The target is a glycosyl hydrolase family 31 C-terminal domain-containing protein.

Target sequence: MQFSIPPWLYDKEVVEIAQKFTELHESLVAPLLLELAGEVTDTGDPIIRPIWWISPRDAATHRIDSQFLIGDTLMVAPVLEMGKQERDVYLPAGKWRSYKGELFEKTPVLLTDYPVDLDEVAYFLWVS

Starting nanobody, numbered sequentially along the chain: EVQLLESGGGEVQPGGSLRLSCAASGFTGIVLMESWYRQAPGKQREWVSVIDFFGYTRYAESVKGRFTISRDNAKNTLYLQMSSLRAEDTAVYYCTSVELYRDYGGYYDDYWGQGTLVTVKP

This is the structural model for those sequences.
Amino acid sequence: MQFSIPPWLYDKEVVEIAQKFTELHESLVAPLLLELAGEVTDTGDPIIRPIWWISPRDAATHRIDSQFLIGDTLMVAPVLEMGKQERDVYLPAGKWRSYKGELFEKTPVLLTDYPVDLDEVAYFLWVS
Amino acid sequence: EVQLLESGGGEVQPGGSLRLSCAASGFTGIVLMESWYRQAPGKQREWVSVIDFFGYTRYAESVKGRFTISRDNAKNTLYLQMSSLRAEDTAVYYCTSVELYRDYGGYYDDYWGQGTLVTVKP
């Protein structure tokens, strides 16, 4: 079994945020990680991916380094600036459910100043 | 096959209370979140409330303090306790859920019930 390390996994900020997200949301993330581990080991694909992974022809995703994927279906959009309670969130094409239960079907879309409480990390589920 | 069946809707006076129920069956994966939505005549669907796998709850600002979401895991039933009802709460209320499906790195299925009508008389 062979793994390759994609170049963006060397971005220390993304790796550290993904680790903190997983620790804070272990019960949300752990079932997904178990599924990914059981299926991804044969492909060599990383578990944590940039958002262009699912929309490679969408140029808007190419420069976004503050959002990331766990697998193909869980997108995490942390607020990176201390004390801020909002951030812009880009949702590529697809049907997305926010961590608040909100449904976004008219995508791709940029959600400007999306509100995120101080004790939360925003995440979005790609739903079928 | 996943089924979500709402009940408990009806007519009520302003200031009154109702409890909506959503009986669920057929899940084979992990149910990550369960939500209530509503749609008033001629309006867009509006998110109302969510309860996640661990029991954390969130509410739309328009219903905070008046509505309470809860879940009885033994009965596999989601509830919305509505109090201090107002005319603007008149809508068809939908139960929804997101299931993590165990295949190909996992993905999420989104399920909706058929709705139950709540009418608050003006």

Every structure and binding effect described here is computed rather than measured.

## Mutant 1: position 53

Next to the starting sequence, the Phe53 to Ile mutant is predicted to bind the target better. Phe53, in CDR2, has no stable contact with the target, whereas Ile53 rests against target Ser27. The smaller, branched side chain probably fits this helical surface more easily than a ring does. This mutant becomes the parent sequence.

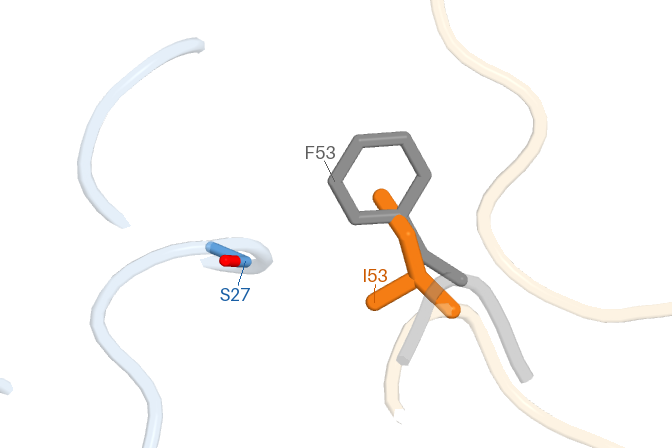
Phe53 to Ile beside target Ser27, with the old side chain gray, the new one orange and the target blue. Throughout, dashed lines are the polar contacts of just the one model drawn; some don't hold up in repeat predictions, and the text doesn't count them.

## Mutant 2: position 110

If Asp110 is mutated to Asn, predicted binding falls sharply. In the parent sequence, this CDR3 aspartate forms a salt bridge with target Arg97 and lies against target Val127. The mutant cannot be placed reliably on the target. Asparagine keeps nearly the same shape but is neutral, which points to the lost charge as the cause. Asp110 stays.

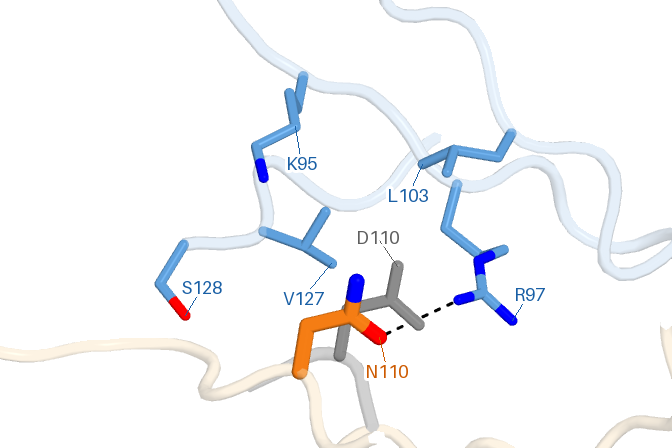
Asp110 to Asn, with target Lys95, Arg97 and Val127.

## Mutant 3: position 96

Applied to the parent sequence, Thr96 to Asp disfavors modelled binding. The CDR3 threonine hydrogen-bonds to target Arg97, and aspartate turns that bond into a salt bridge. A charged group is costly to strip of water, and the new pairing may not repay that cost. Thr96 is kept.

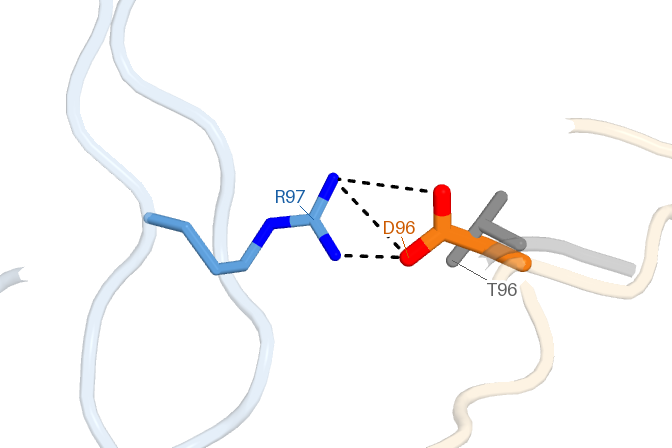
Thr96 to Asp, beside target Arg97.

## Mutant 4: positions 98, 104 and 107

With Val98 to Glu, Tyr104 to Phe and Tyr107 to Arg in CDR3, the nanobody is expected to bind far worse. Val98 sits against target Arg97 and Val127, while the two tyrosines only graze target Glu35 and Thr73, respectively. No dependable bound arrangement emerges for the mutant. Burying a charge at position 98 is a plausible cause, but the mutations are not separated. None is kept.

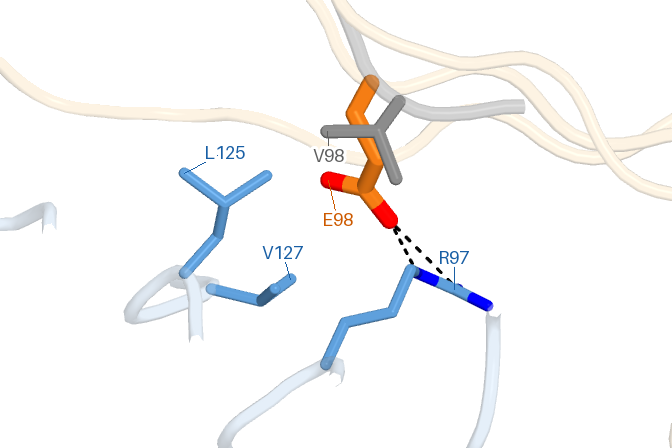
Val98 to Glu, with target Arg97, Leu125 and Val127.

## Mutant 5: position 103

Compared with the parent sequence, the Asp103 to Phe mutant is predicted to bind better. Asp103, in CDR3, hydrogen-bonds through its backbone to target Glu35, but also brings its negative charge close to that glutamate. Phe103 makes only slight contact there, so relief of repulsion is a likelier explanation than new packing. Phe103 is carried forward.

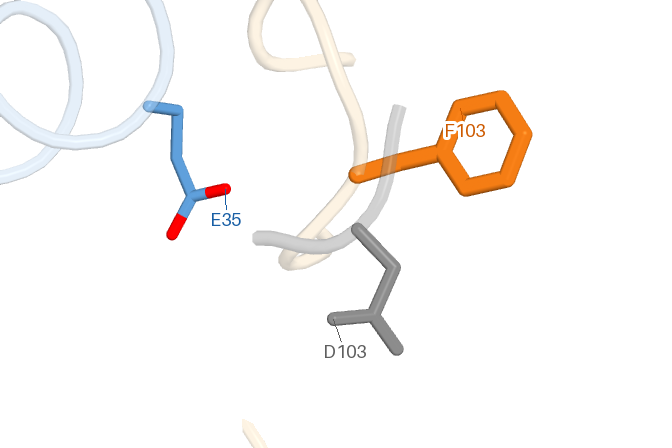
Asp103 to Phe, beside target Glu35.

## Mutant 6: position 54

If Phe54 is mutated to Asp, computed binding rises greatly. The CDR2 phenylalanine leans on target His25, while aspartate hydrogen-bonds to target Ser27. Elsewhere, binder Gly105 gains a backbone-to-backbone hydrogen bond with target Glu35. Target Ser27 lies near the start of a helical stretch, where exposed backbone NH groups often welcome a carboxylate, and this may explain the gain. Asp54 joins the parent sequence.

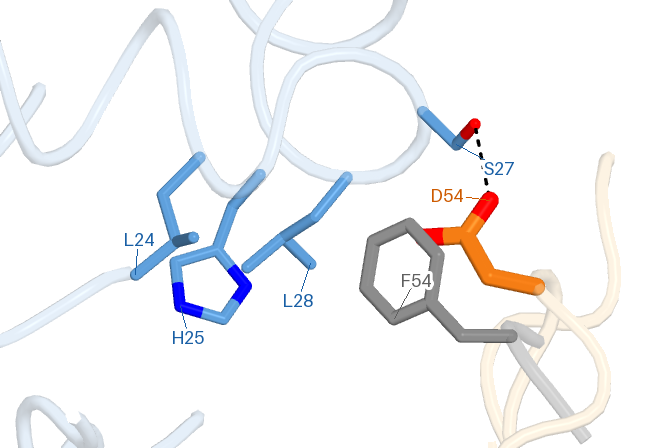
Phe54 to Asp, with target Leu24, His25, Ser27 and Leu28.

## Mutant 7: position 96

In the parent sequence, Thr96 to Tyr disfavors predicted binding. Tyrosine trades the hydrogen bond to target Arg97 for packing against target Arg97 and Leu103. Binder Met33 and Ser35 gain contacts, but binder Tyr37, Trp47 and Val50 lose theirs with target Leu103, Glu102 and Lys100, respectively. The large ring may push this neighboring face out of register. Thr96 stays.

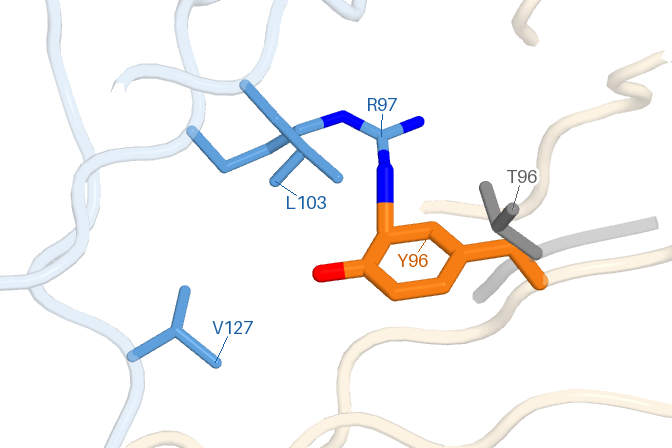
Thr96 to Tyr, with target Arg97, Leu103 and Val127.

## Mutant 8: position 110

With Asp110 to Tyr in place, the nanobody is expected to bind worse. Aspartate here forms salt bridges with target Lys95 and Arg97. Tyrosine gives these up, although it hydrogen-bonds to the lysine and lies against target Lys95, Val127 and Ser128. Those contacts may explain why the penalty is smaller than with asparagine, but neither neutral residue matches Asp110, which is retained.

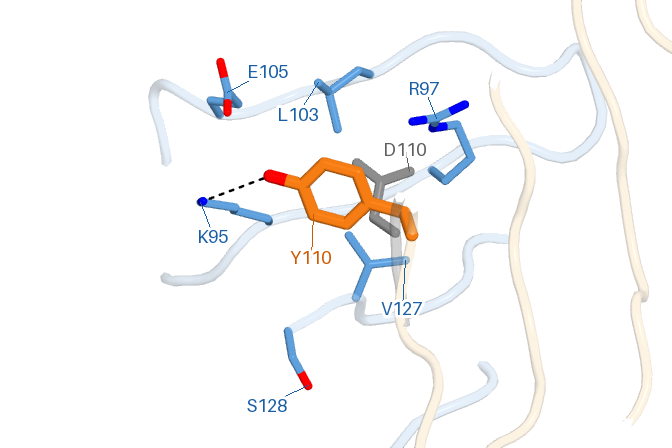
Asp110 to Tyr, with target Lys95, Arg97, Val127 and Ser128.

## Mutant 9: position 102

Next to the parent sequence, the Arg102 to Pro mutant is modelled as a weaker binder. Neither residue has much direct contact with the target, but the adjoining part of CDR3 rearranges. Binder Phe103 loses a backbone hydrogen bond to target Glu35, Tyr104 leaves target Gly38, and different backbone bonds form with target Glu35 and Glu39. Proline's restricted backbone may force a less suitable loop shape. Arg102 stays.

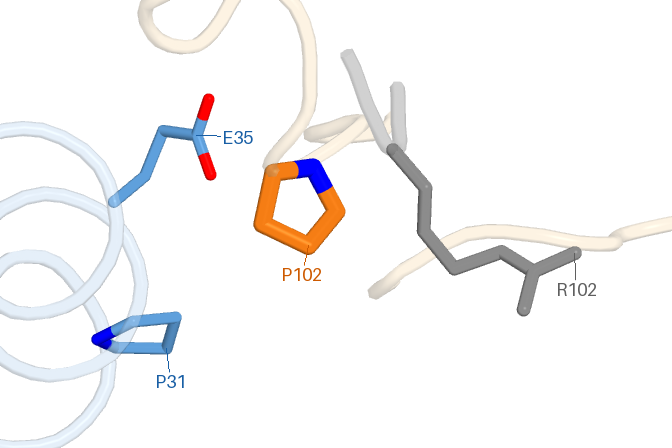
Arg102 to Pro, with target Pro31 and Glu35.

## Mutant 10: positions 54, 104 and 105

If Asp54 to Phe, Tyr104 to Leu and Gly105 to Arg are applied together, predicted binding drops steeply. Phe54 touches target Ser27 but loses the hydrogen bond to it. Leu104 gives up the tyrosine's hydrogen bonds to target Gly38, Glu39 and Asp42. Arg105 exchanges the backbone bond with target Glu35 for a salt bridge with target Glu39. Reversing mutant 6 probably accounts for part of the loss, with the other shares unknown. The parent sequence is unchanged.

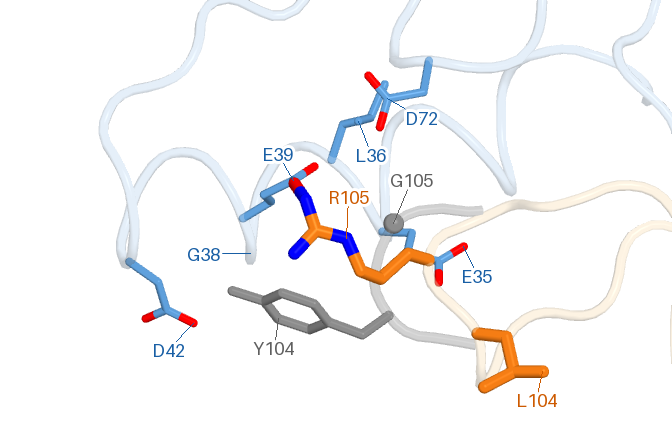
Gly105 to Arg and Tyr104 to Leu, with target Glu35, Gly38, Glu39 and Asp42.

## Mutant 11: position 33

Applied to the parent sequence, Met33 to Arg strongly disfavors computed binding. The CDR1 methionine loosely meets a patch that includes target Tyr99, Tyr123 and Leu125. Arginine hydrogen-bonds to target Tyr123 and the backbone of Tyr99, while binder Gly105 loses its bond to target Glu35. The new bonds probably cannot pay for placing a charge in such nonpolar surroundings. Met33 is kept.

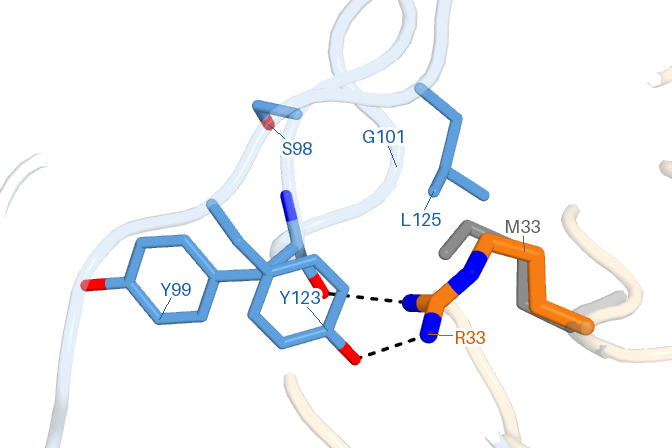
Met33 to Arg, with target Tyr99, Tyr123 and Leu125.

## Mutant 12: position 105

With Gly105 to Tyr in place, weaker binding is expected. Tyrosine rests on target Glu35 but loses the backbone bond that glycine makes there. Binder Leu100, Tyr104 and Tyr107 also lose their packing against target Leu32, Gly38 and Thr73, respectively. Glycine may permit a close approach of CDR3 that a bulky residue prevents. Gly105 stays.

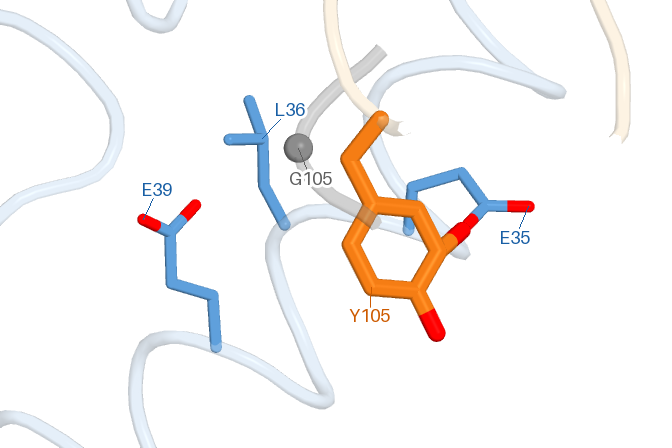
Gly105 to Tyr, with target Glu35, Leu36 and Glu39.

## Mutant 13: positions 101, 107 and 108

Compared with the parent sequence, the CDR3 mutant carrying Tyr101 to His, Tyr107 to Asn and Tyr108 to Leu is predicted to bind better. His101 brushes target Glu35, where tyrosine had no lasting contact. Asn107 leaves target Thr73 and just reaches target Ser128. Leu108 loses target Trp126 but still fits against target Thr73, Leu125 and Val127, and adds to its backbone bonding with target Ser128.

Farther away, binder Met33 and Asp52 engage target Tyr123, and Ile53 reaches target Leu28, while binder residues 104 to 106 lose contacts. The whole nanobody may be settling differently, and no single mutation can take the credit. All three are carried forward.

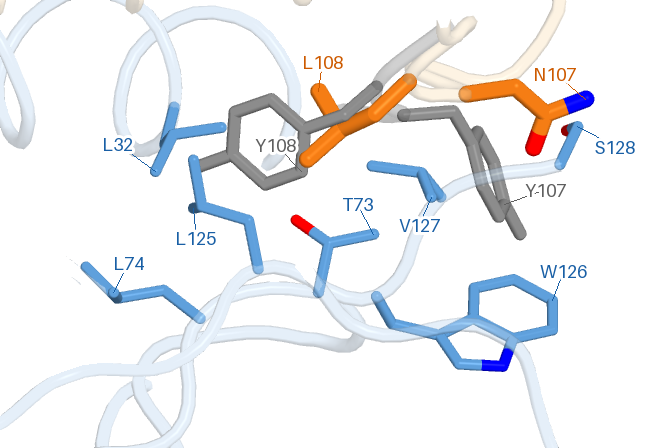
Tyr108 to Leu and Tyr107 to Asn, with target Thr73, Leu125, Trp126, Val127 and Ser128.

## Mutant 14: positions 35, 56 and 103

If Ser35 to Ala, Tyr56 to Leu and Phe103 to Trp are applied to the binder, modelled binding goes down. Positions 35 and 103 make only glancing contact before and after. In CDR2, Tyr56 hydrogen-bonds to the backbone of target Leu24 and lies against target His25, and leucine does neither. Binder Met33, Tyr37 and Asp52 lose contacts too. Removing Tyr56 is a plausible cause, though its effect is not isolated. None of the mutations is kept.

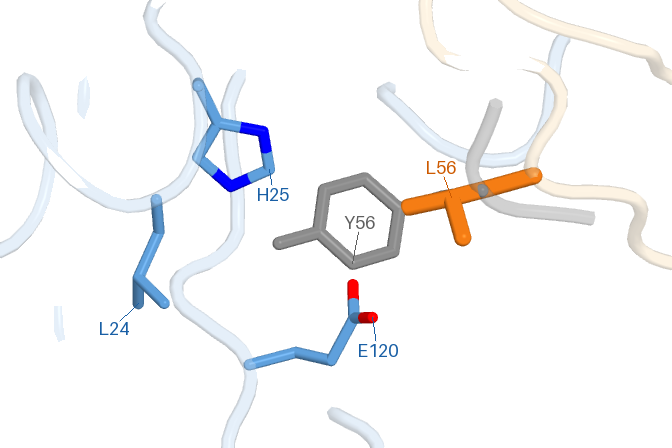
Tyr56 to Leu, with target Leu24, His25 and Glu120.

## Mutant 15: position 54

Introduced into the parent sequence, Asp54 to Gln disfavors predicted binding. Asp54 now hydrogen-bonds to the backbone of target Glu26, Ser27 and Leu28, as well as to the serine's side chain, much like a helix cap. Glutamine instead reaches the backbone of target Lys20 and rests on target Leu24, and binder Ile53 loses target Leu28. The longer, neutral side chain seems unable to reproduce the cap. Asp54 stays.

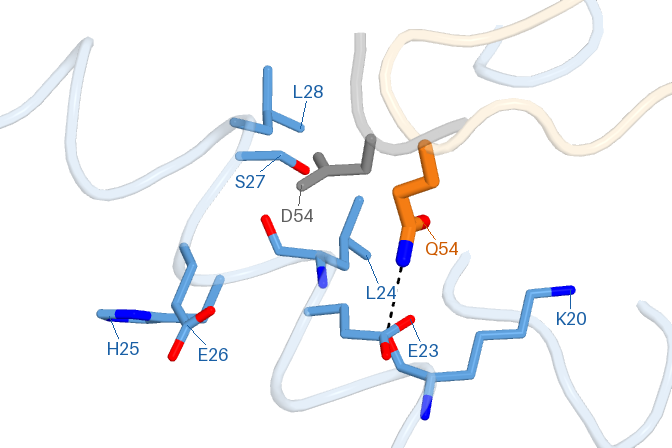
Asp54 to Gln, with target Lys20, Leu24, Glu26, Ser27 and Leu28.

## Mutant 16: position 53

With Ile53 to Val in place, the nanobody is expected to bind about as well as before. Both residues sit against target Ser27 and Leu28, so isoleucine's extra carbon appears to add little. The parent sequence keeps Ile53.

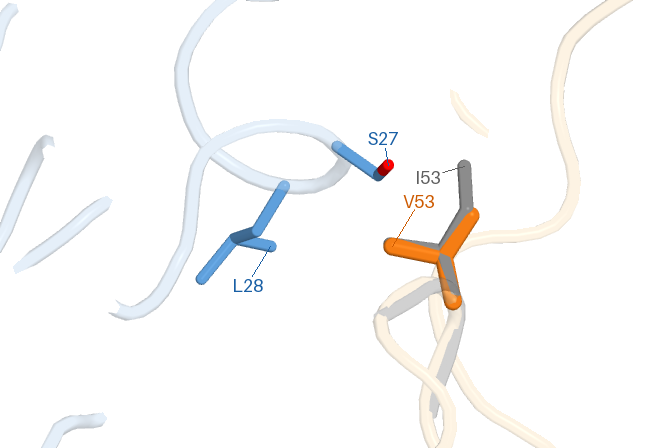
Ile53 to Val, with target Ser27 and Leu28.

## Mutant 17: position 102

Next to the parent sequence, the Arg102 to Lys mutant is predicted to bind about equally well. Each side chain only skims target Glu35. Unlike proline, lysine preserves both the positive charge and the backbone's freedom, and either could explain the tolerance. Arg102 is retained.

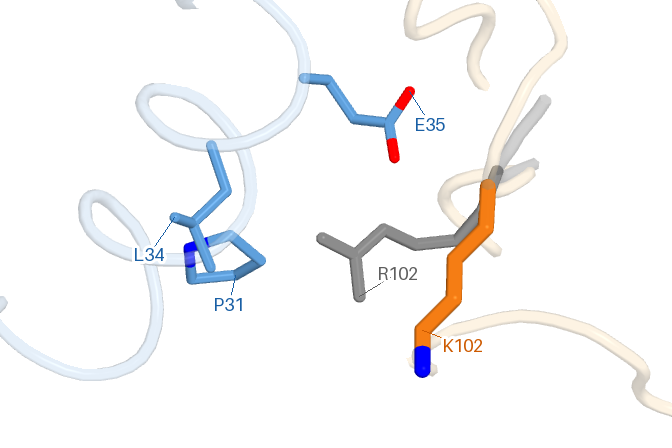
Arg102 to Lys, with target Pro31, Leu34 and Glu35.

## Mutant 18: position 54

If Asp54 is mutated to Leu, computed binding falls a long way. Leucine still contacts target His25 and Ser27 but makes none of the capping hydrogen bonds. Binder Met33 also comes away from target Tyr99 and Tyr123, and Tyr56 loses its bond to target Leu24. Nonpolar leucine and phenylalanine both cost more than glutamine, suggesting that the site needs a hydrogen-bond acceptor, ideally a short, charged one. Asp54 stays.

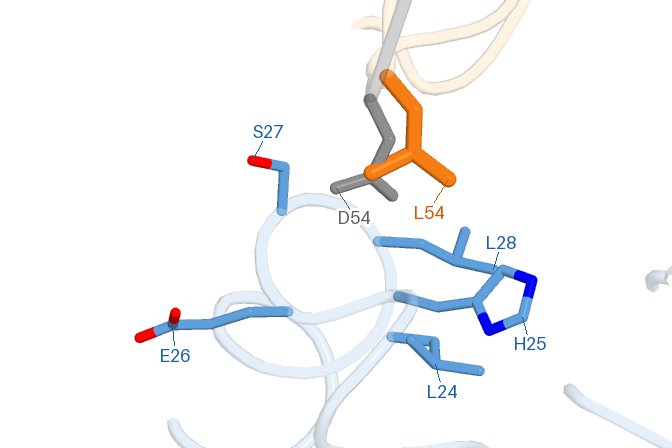
Asp54 to Leu, with target His25, Glu26, Ser27 and Leu28.

## The final design

Mutant 13 ranks highest in the series and is predicted to bind far better than the start, with a confidently modelled interface. It carries Phe53 to Ile, Phe54 to Asp, Tyr101 to His, Asp103 to Phe, Tyr107 to Asn and Tyr108 to Leu.

Final sequence: EVQLLESGGGEVQPGGSLRLSCAASGFTGIVLMESWYRQAPGKQREWVSVIDIDGYTRYAESVKGRFTISRDNAKNTLYLQMSSLRAEDTAVYYCTSVELHRFYGGNLDDYWGQGTLVTVKP

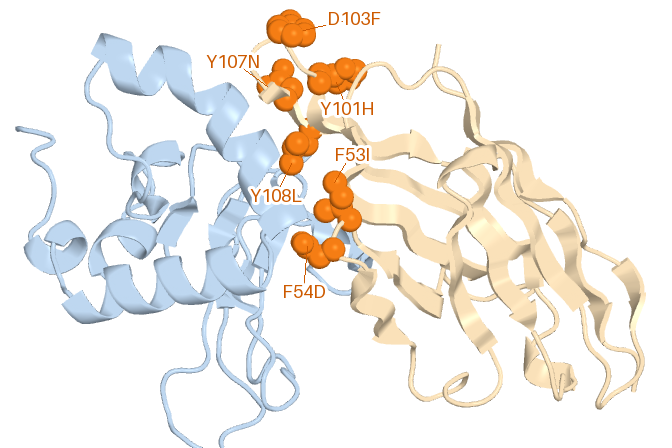
The whole final complex, with the target pale blue, the binder pale orange and side chains that differ from the start as orange spheres.

## What the predictions favor

The clearest predicted preferences are for aspartate at two binder positions: 54, capping the helix at target Glu26 to Leu28, and 110, pairing with target Lys95 and Arg97. The predictions also favor isoleucine or valine at 53, methionine over arginine at 33, a small neutral threonine at 96 and glycine at 105. Near target Glu35, they prefer phenylalanine to an acid at 103, and accept arginine or lysine at 102.

Binder Tyr56, Val98 and Leu108 also carry the modelled interface, though they are varied only alongside other mutations. Framework residues Tyr37, Arg45 and Trp47 hold the target stretch from Lys100 to Glu105, but no alternatives to them are tested.

The changes to avoid are nonpolar residues at 54, loss of charge at 110, added charge at 33 or 96 (and possibly 98), bulk at 96 or 105, and proline at 102. A new salt bridge or hydrogen bond is not enough to improve predicted binding, as several mutants gain one and still rank below their parent sequence.